# Nanobody mutants against a Rhizobium etli GFA family protein

The target was the GFA family glutathione-dependent formaldehyde-activating protein from Rhizobium etli.

Target sequence: MRRRSGSCLCGAVAYSVEGEPLRVGLCHCADCRKSSGSAFVFFAVWPRPAFSHTGQIATFAGRSFCPACGGRLFCLQEETVEIRLGSLDSPPTDLEPTYELWIKRREAWLRELPGAKQYAEDVN

Starting nanobody, numbered sequentially along the chain: EVKLVESGGGLVQPGGSLRLSCAASGSLSSLLAVGWYRQTPGKQRDLVADIFGEDLIYYGDSVKGRFTISRDNTKNTVYLQMNSLKPEDTAVYYCYGLSSDSKYYWGQGTQVTVSS

Predicted starting complex, target first:
């Protein structure tokens, strides 16, 4: 079973996920832009039992981060965890997005990912 | 508010087939995800299969190629066709829905037992 690890910039918070993610995507929505400081978020979703972490985190609106360095890491939900893949320890990843959300807010200089499903807003 | 009711579970021999149905009281098309988890005693729930959004379908590795998820929005029903059943597929199967505000809705569960 494949295991992937990630951490914040200062190393105080670390996590691991076991097995393959349920799905991998990009999100261009305004909340993802503001919460990351990036033009989009590259993320993947794992089942909650596949996830563990160490270190003290802080959370705002479901988004968990390192209070010491501000590293934006993951979002915990009831059955799943969403990992911000930029926080994985070993770039480049072996993960490729299969869909993009909120493409109506995608920067004009970013091209549509080939083979990824394109959603104007959320998946519905 | 969405209510989910499963049916179609039962006892079946290895290699057999079952079709689970999940009837919803609200519109399935308003949910971000619909699908099936399963749980054996003393273990965490495992995602078996789901439909995320309109057409993003996931299958767990242990069921891929044997199980097929589908839905009929006009009947507000989600189906799980389970073929080539194995003893390790024995579990309580739960229908689930995920709303846009990240709330999970769960059915009551239906027992599937694969035993000779």
């Amino acid at each position: 079973m494949r295991r992937r690890s990630g951490s914040c910039l200062c190393g105080a918070v670390a996590y691991s996920v076991e097995g393959e993610p349920l799905r991998v995507g990009l999100c261009h929505c305004a909340d993802c832009r503001k919460s990351s400081g990036s033009a989009f978020v590259f993320f993947a979703v794992w089942p909650r039992p596949a996830f563990s972490h160490t270190g003290q985190i802080a959370t705002f609106a479901g988004r968990s981060f390192c209070p010491a360095c501000g590293g934006r890491l993951f979002c915990l939900q009831e059955e799943t965890v969403e990992i911000r893949l930029g926080s994985l320890d070993s770039p480049p990843t072996d993960l490729e997005p299969t869909y993009e959300l909120w493409i109506k807010r995608r920067e004009a200089w970013l091209r549509e990912l080939p083979g990824a499903k394109q959603y104007a807003e959320d998946v519905n | 508010e969405v209510k989910l009711v499963e049916s179609g579970g039962g006892l079946v021999q290895p290699g057999g087939s079952l079709r689970l149905s999940c009837a919803a009281s609200g519109s399935l098309s308003s949910l971000l995800a619909v699908g099936w988890y399963r749980q054996t005693p003393g273990k965490q729930r495992d995602l078996v299969a789901d439909i995320f959004g309109e057409d993003l379908i996931y299958y767990g590795d242990s069921v891929k190629g044997r199980f097929t998820i589908s839905r009929d929005n006009t009947k507000n029903t989600v189906y799980l066709q389970m073929n080539s059943l194995k003893p390790e597929d024995t579990a309580v199967y739960y229908c689930y829905g995920l709303s846009s505000d990240s709330k999970y809705y769960w059915g009551q569960g239906t027992q599937v037992t694969v035993s000779s």

All structures and changes in binding described here were computed predictions, and none was measured in the lab.

## Phenylalanine 52 to valine, leucine 56 to isoleucine

In silico, Val52 with Ile56 sharply lowered affinity relative to the starting design, which remained the running best. In the binder's CDR2, Phe52 had rested against target Arg23, Tyr99 and Val123, and Leu56 against target Tyr99 and Lys117. The mutant could not be placed reliably. Valine may have been too small to replace the ring, though the two mutations were not separated.

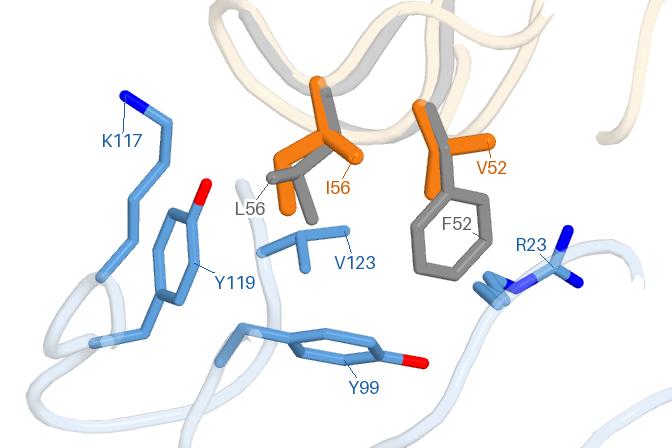
Phenylalanine 52 to valine and leucine 56 to isoleucine on the earlier pose, with old side chains gray, new ones orange, and target Arg23, Tyr99, Lys117, Tyr119 and Val123 blue. Only one of the repeated predictions is pictured each time, with dashes for its possible hydrogen bonds; only those that persist from model to model count as bonds in the text.

## Aspartate 50 to alanine

The predicted effect of Ala50 on binding was strongly negative, and it was discarded. Asp50 in CDR2 had made no consistent contact with the target, and the mutant had no dependable pose, so the contacts did not explain the loss.

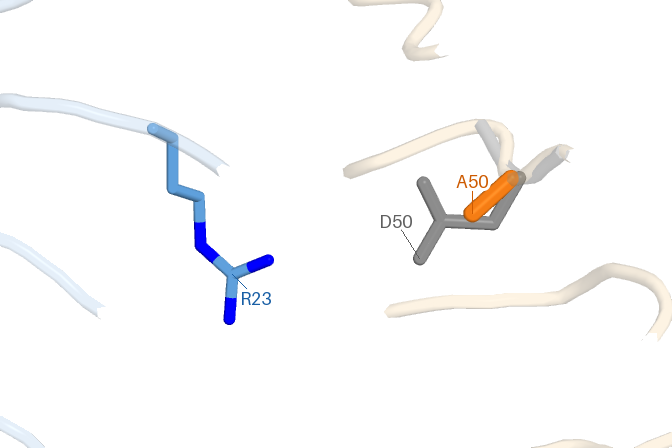
Aspartate 50 to alanine on the earlier pose, with target Arg23.

## Leucine 32 to alanine, tyrosine 104 to arginine

The binder bearing Ala32 and Arg104 was predicted to engage the target far less tightly than the running best. Leu32 in CDR1 had only grazed target Val123 and Asn124, while Tyr104 in CDR3 had lain against target Glu78 and Glu79. Arginine might seem a natural partner for those acids, but no convincing complex emerged, and neither mutation was kept.

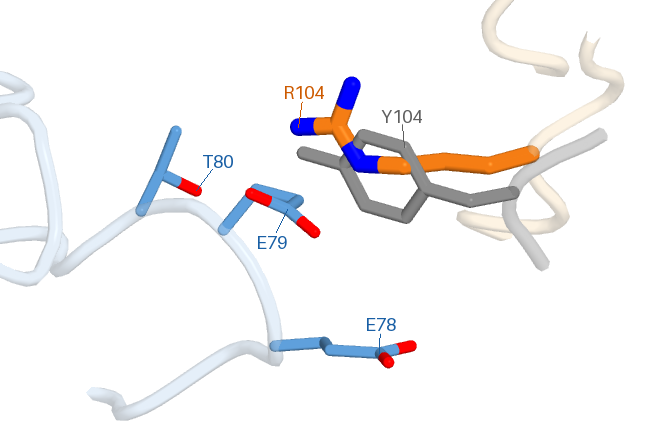
Tyrosine 104 to arginine, with target Glu78, Glu79 and Thr80.

## Serine 102 to lysine, tyrosine 104 to tryptophan

In silico, Lys102 with Trp104 raised affinity, and this CDR3 mutant became the running best. Lys102, like the serine, only brushed target Gln77. Trp104 kept the tyrosine's packing against target Glu78 and Glu79, extended it to Thr80 and hydrogen-bonded to Gln77. The binder's framework Trp106 also gained a hydrogen bond to target Glu78. The larger ring plausibly covered this patch better, although a contribution from lysine could not be excluded.

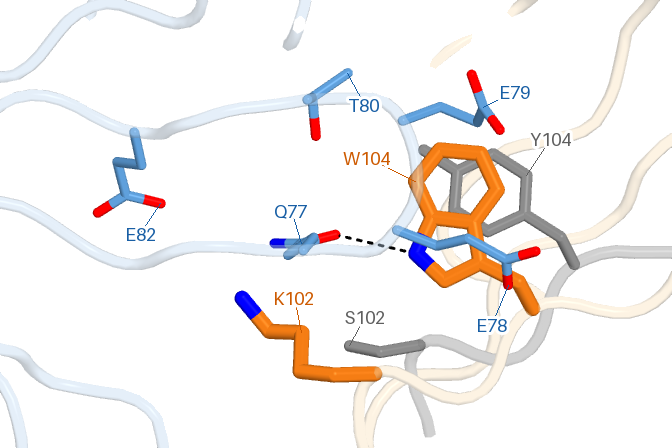
Tyrosine 104 to tryptophan and serine 102 to lysine, with target Gln77, Glu78, Glu79 and Thr80.

## Serine 29 to leucine

The computed effect of Leu29 on binding was roughly neutral, so the running best stood. Ser29 in CDR1 had no stable target contact, and leucine only just reached target Asn124, apparently too lightly to matter.

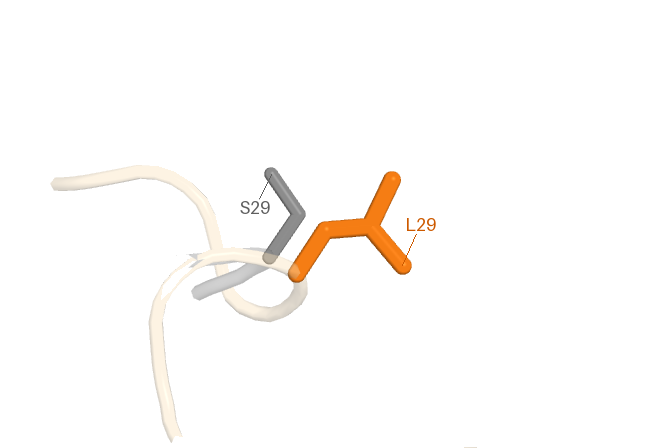
Serine 29 to leucine, with no target residue near enough to draw.

## Phenylalanine 52 to leucine, tyrosine 58 to leucine, tryptophan 104 to lysine

The binder bearing Leu52, Leu58 and Lys104 was expected to hold the target much more weakly than the running best and was dropped. Phe52 had contacted target Arg23 and Tyr99, Tyr58 in CDR2 had met target Leu22, and Trp104 had spanned target Gln77 to Thr80. The mutant had no trustworthy pose. Removing three aromatic side chains probably cost too much packing, but no single mutation could be blamed.

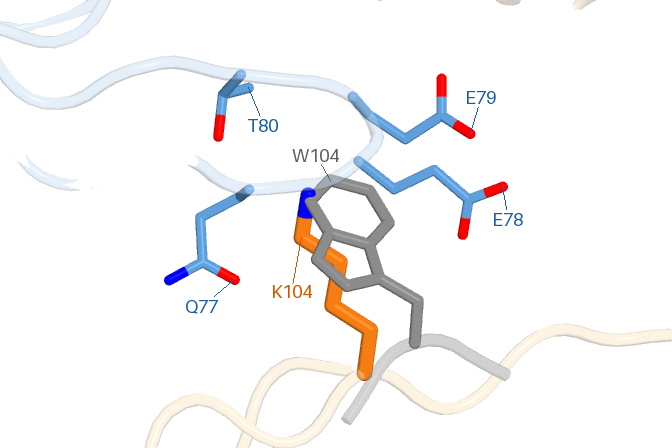
Tryptophan 104 to lysine, with target Gln77, Glu78, Glu79 and Thr80.

## Leucine 56 to isoleucine, leucine 98 to glutamate

In silico, Ile56 with Glu98 improved affinity, and both were carried forward. Ile56 retained the leucine's contacts with target Tyr99 and Tyr119 but not Lys117. In CDR3, Leu98 had skimmed target Gln77, whereas Glu98 lightly touched target Arg23 and Thr80.

Elsewhere, binder Leu32 settled against target Asn124. The framework lost the packing of Tyr37 on target Glu79 and of Gln44 on target Pro49, along with the Trp106 hydrogen bond to target Glu78. Attraction between the new acid and target Arg23 may have outweighed these losses, but neither mutation was tested alone.

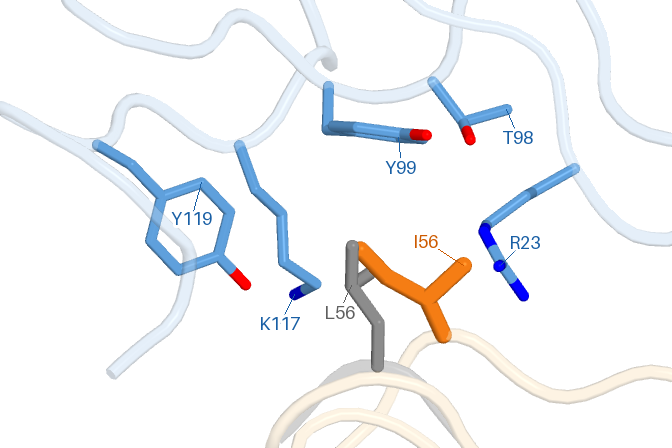
Leucine 56 to isoleucine, with target Tyr99, Lys117 and Tyr119.

## Leucine 32 to methionine, tryptophan 104 to tyrosine

The modelled effect of Met32 with Tyr104 on binding was about neutral, and neither was adopted. Met32 kept the leucine's contact with target Val123 but lost Asn124. Tyr104 stayed on target Glu79 but gave up Thr80. A smaller aromatic ring thus seemed adequate in this background.

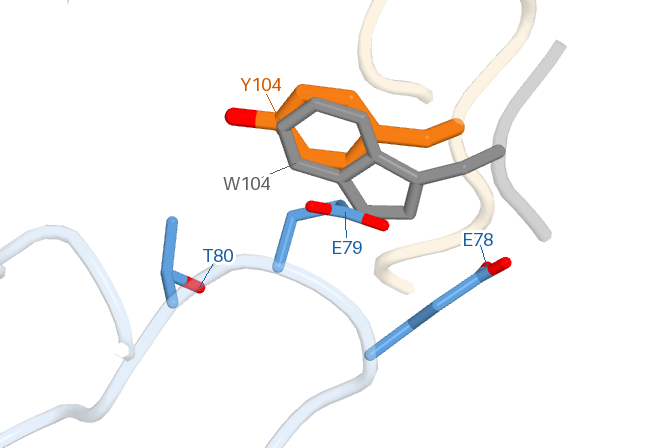
Tryptophan 104 to tyrosine, with target Glu78, Glu79 and Thr80.

## Leucine 32 to proline, tyrosine 58 to leucine

The binder bearing Pro32 and Leu58 was predicted to engage the target about as tightly as the running best, which it did not replace. Pro32 held target Val123 but not Asn124. Tyr58 had leaned on target Pro21 and Leu22, while Leu58 met target Glu20 and Leu22. Binder Asp50 also came against target Leu22. An aliphatic side chain could apparently cover that hydrophobic spot too.

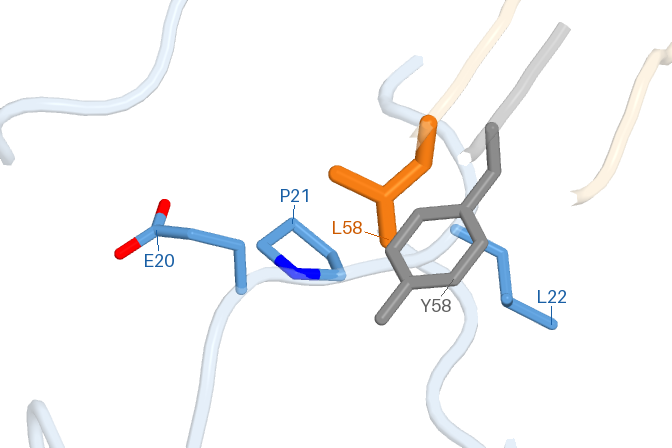
Tyrosine 58 to leucine, with target Glu20, Pro21 and Leu22.

## Tryptophan 104 to histidine

In silico, His104 greatly reduced affinity, so tryptophan stayed. Trp104 had covered target Glu79 and Thr80, whereas histidine sat against target Glu78 and Glu79. Losing target Thr80 was unlikely to be the whole reason, since the Tyr104 mutant had lost it too. Histidine's smaller, more polar ring probably offered a poorer packing surface.

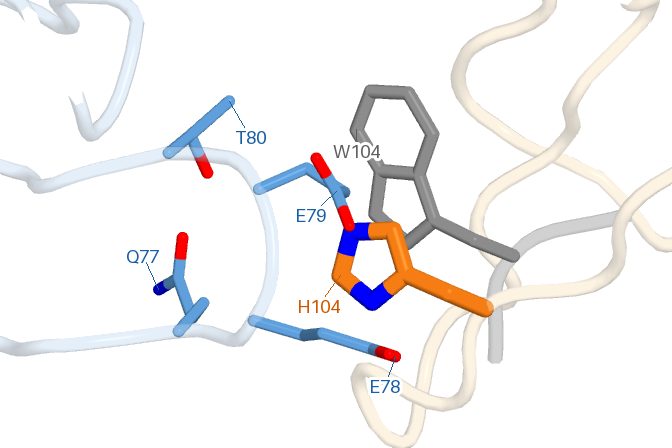
Tryptophan 104 to histidine, with target Gln77, Glu78, Glu79 and Thr80.

## Leucine 32 to threonine, tyrosine 58 to serine

The predicted effect of Thr32 with Ser58 on binding was negative, and the pair was set aside. Thr32 kept target Asn124 but lost Val123, and Ser58 left target Pro21 and scarcely reached Leu22. Binder Tyr37 and Ile56 picked up target Pro47 and Lys117, respectively, but binder Trp106 left target Glu79, and binder Asp61 approached the like charge of target Glu20. The small polar replacements probably left hydrophobic target surface poorly covered.

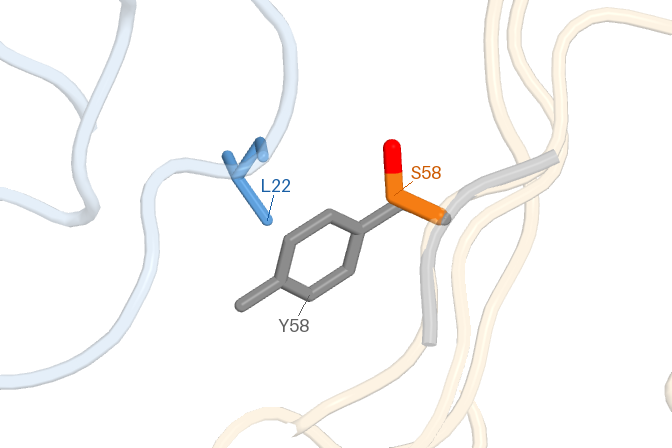
Tyrosine 58 to serine, with the old binder laid onto the new pose beside target Leu22.

## Phenylalanine 52 to aspartate, glutamate 98 to glutamine

The binder bearing Asp52 and Gln98 was computed to bind far less tightly than the running best and was not kept. Phe52 had bridged target Arg23, Tyr99 and Val123, and Glu98 had grazed target Arg23 and Thr80. No reliable pose remained. Aspartate presumably could not replace the ring's packing, even near an arginine, and neutralizing Glu98 may have added to the loss.

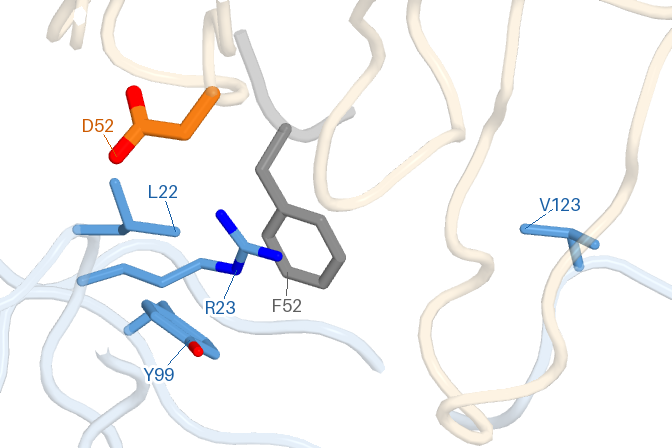
Phenylalanine 52 to aspartate, with target Leu22, Arg23, Tyr99 and Val123.

## Phenylalanine 52 to leucine, tyrosine 58 to leucine

In silico, Leu52 with Leu58 lowered affinity steeply, leaving the running best unchanged. The original rings had together covered target Pro21, Leu22, Arg23, Tyr99 and Val123, while the mutant's placement was uncertain. Because Leu58 had been tolerated alongside Pro32, Leu52 was the likelier cause. A flat ring may suit the target's arginine and tyrosine better than a branched chain does.

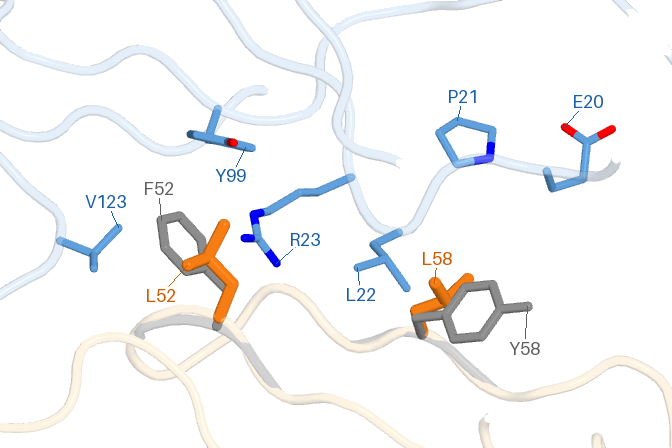
Phenylalanine 52 and tyrosine 58 to leucine on the earlier pose, with target Pro21, Leu22, Arg23, Tyr99 and Val123.

## Leucine 31 to phenylalanine

The modelled effect of Phe31 on binding was positive, making this mutant the running best. Neither the old nor the new CDR1 residue made a persistent target contact, so the contacts left the gain unexplained.

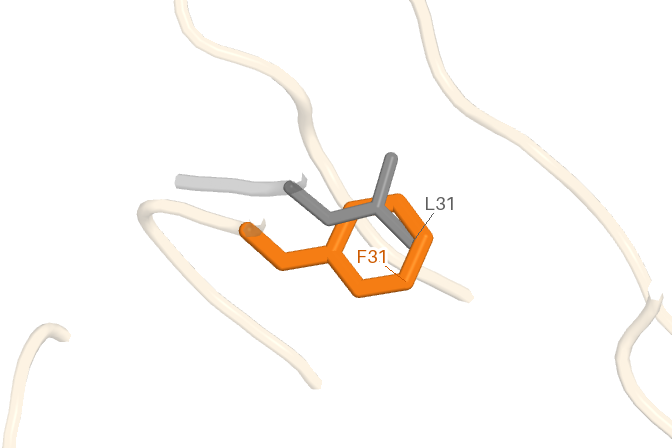
Leucine 31 to phenylalanine, with no target residue near enough to draw.

## Leucine 32 to isoleucine, aspartate 50 to glutamate, tryptophan 104 to proline

The binder bearing Ile32, Glu50 and Pro104 was predicted to engage the target much less tightly than the running best and was discarded. Leu32 had contacted target Val123, Asp50 had by now formed a salt bridge with target Arg23, and Trp104 had covered target Glu79 and Thr80. The mutant could not be positioned with confidence. Proline removed the aromatic surface and may have distorted CDR3, while the longer acid may have fitted the salt bridge poorly.

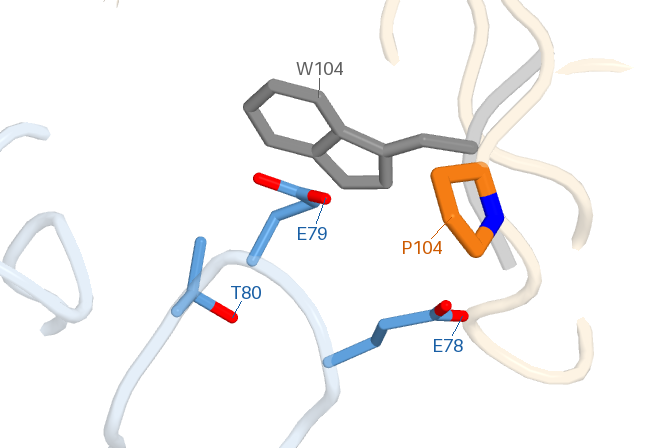
Tryptophan 104 to proline, with target Glu78, Glu79 and Thr80.

## Leucine 32 to methionine

In silico, Met32 alone left affinity essentially unchanged and was not retained. Both side chains rested on target Val123, consistent with an exchange of similarly sized hydrophobic groups.

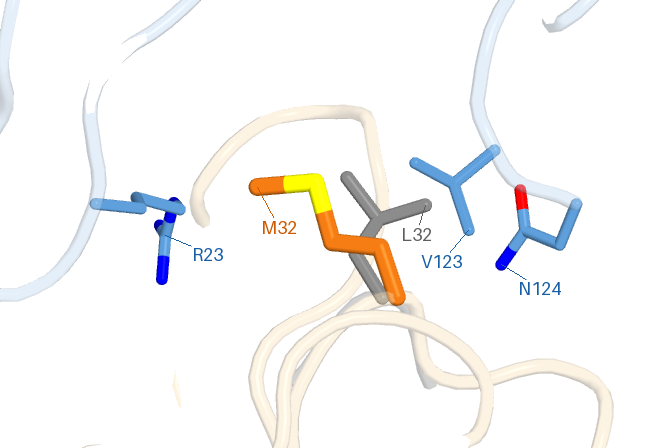
Leucine 32 to methionine, with target Arg23, Val123 and Asn124.

## Serine 29 to leucine, leucine 32 to glutamate, isoleucine 57 to threonine

The predicted effect of Leu29, Glu32 and Thr57 on binding was positive, and all three entered the running best. Unlike the serine, Leu29 made a backbone hydrogen bond to target Asn124, and binder Phe31 gained one too. Glu32 preserved the packing against target Val123 despite lying near the like charge of target Asp122. Position 57 in CDR2 had no lasting contact before or after. CDR1 may have settled better against the target's C-terminus, but no mutation could be credited individually, and Leu29 alone had earlier been neutral.

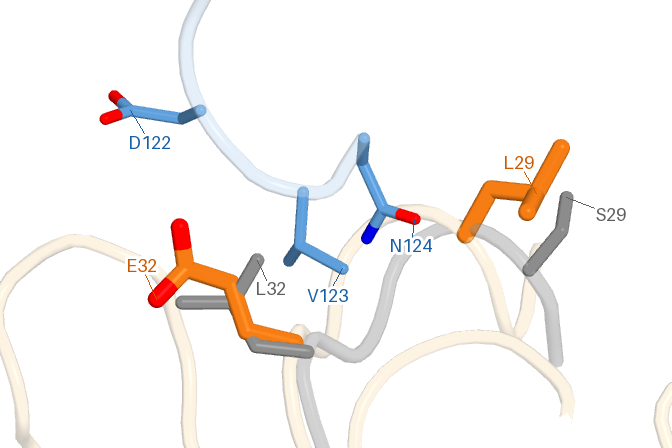
Leucine 32 to glutamate and serine 29 to leucine, with target Asp122, Val123 and Asn124.

## Tryptophan 104 to histidine, in the new background

The binder bearing His104 was expected to engage the target less tightly than the running best, so tryptophan was kept. Histidine stayed against target Glu79 and added a backbone hydrogen bond to Glu78, but lost Thr80. The penalty was milder than before, yet the new bond apparently did not make up for the smaller ring.

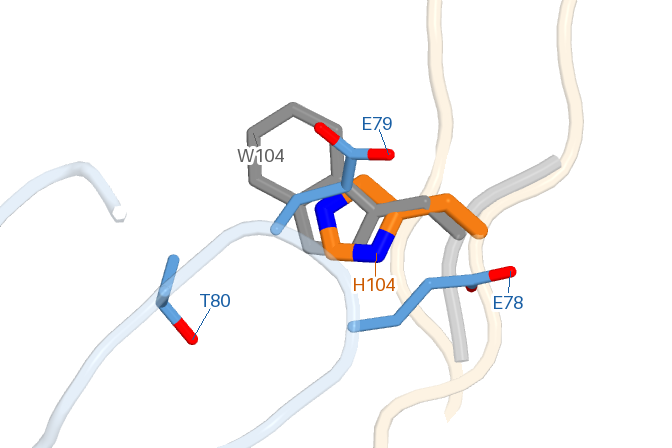
Tryptophan 104 to histidine, with target Glu78, Glu79 and Thr80.

## Final design and target preferences

The best design overall carried Leu29, Phe31, Glu32, Ile56, Thr57, Glu98, Lys102 and Trp104. It was predicted to bind far better than the starting nanobody, with a confidently modelled interface.

Final sequence: EVKLVESGGGLVQPGGSLRLSCAASGSLLSFEAVGWYRQTPGKQRDLVADIFGEDITYYGDSVKGRFTISRDNTKNTVYLQMNSLKPEDTAVYYCYGESSDKKWYWGQGTQVTVSS

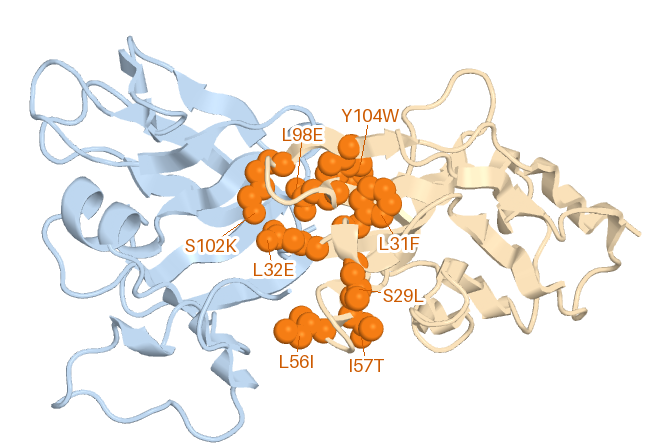
The final complex, with the target pale blue, the binder pale orange and side chains that differ from the start as orange spheres.

The predictions favored aromatic side chains at binder positions 52 and 104: phenylalanine against target Arg23, Tyr99 and Val123, and tryptophan against target Glu79 and Thr80, where tyrosine seemed a workable alternative. They also favored hydrophobic bulk at position 58, tyrosine or leucine, over target Leu22. Binder Ile56 added packing against target Tyr99, framework Leu47 against target Leu22 and Pro47, and framework Trp106 against target Glu79.

Complementary charges accompanied this packing. In the final model, binder Asp50 and Glu98 both formed salt bridges with target Arg23, binder Asp55 with target Lys117, and binder Arg45 with target Glu79. CDR1 held target Asn124 through backbone hydrogen bonds at positions 29 and 31, while position 32 accepted varied side chains that reached target Val123.

The predictions argued against alanine at binder position 50 and histidine at 104. On the less direct evidence of combined mutations, they also disfavored replacing Phe52 with valine, leucine or aspartate, shrinking Tyr58 to serine, and putting proline, lysine or arginine at 104, despite the acidic target residues nearby.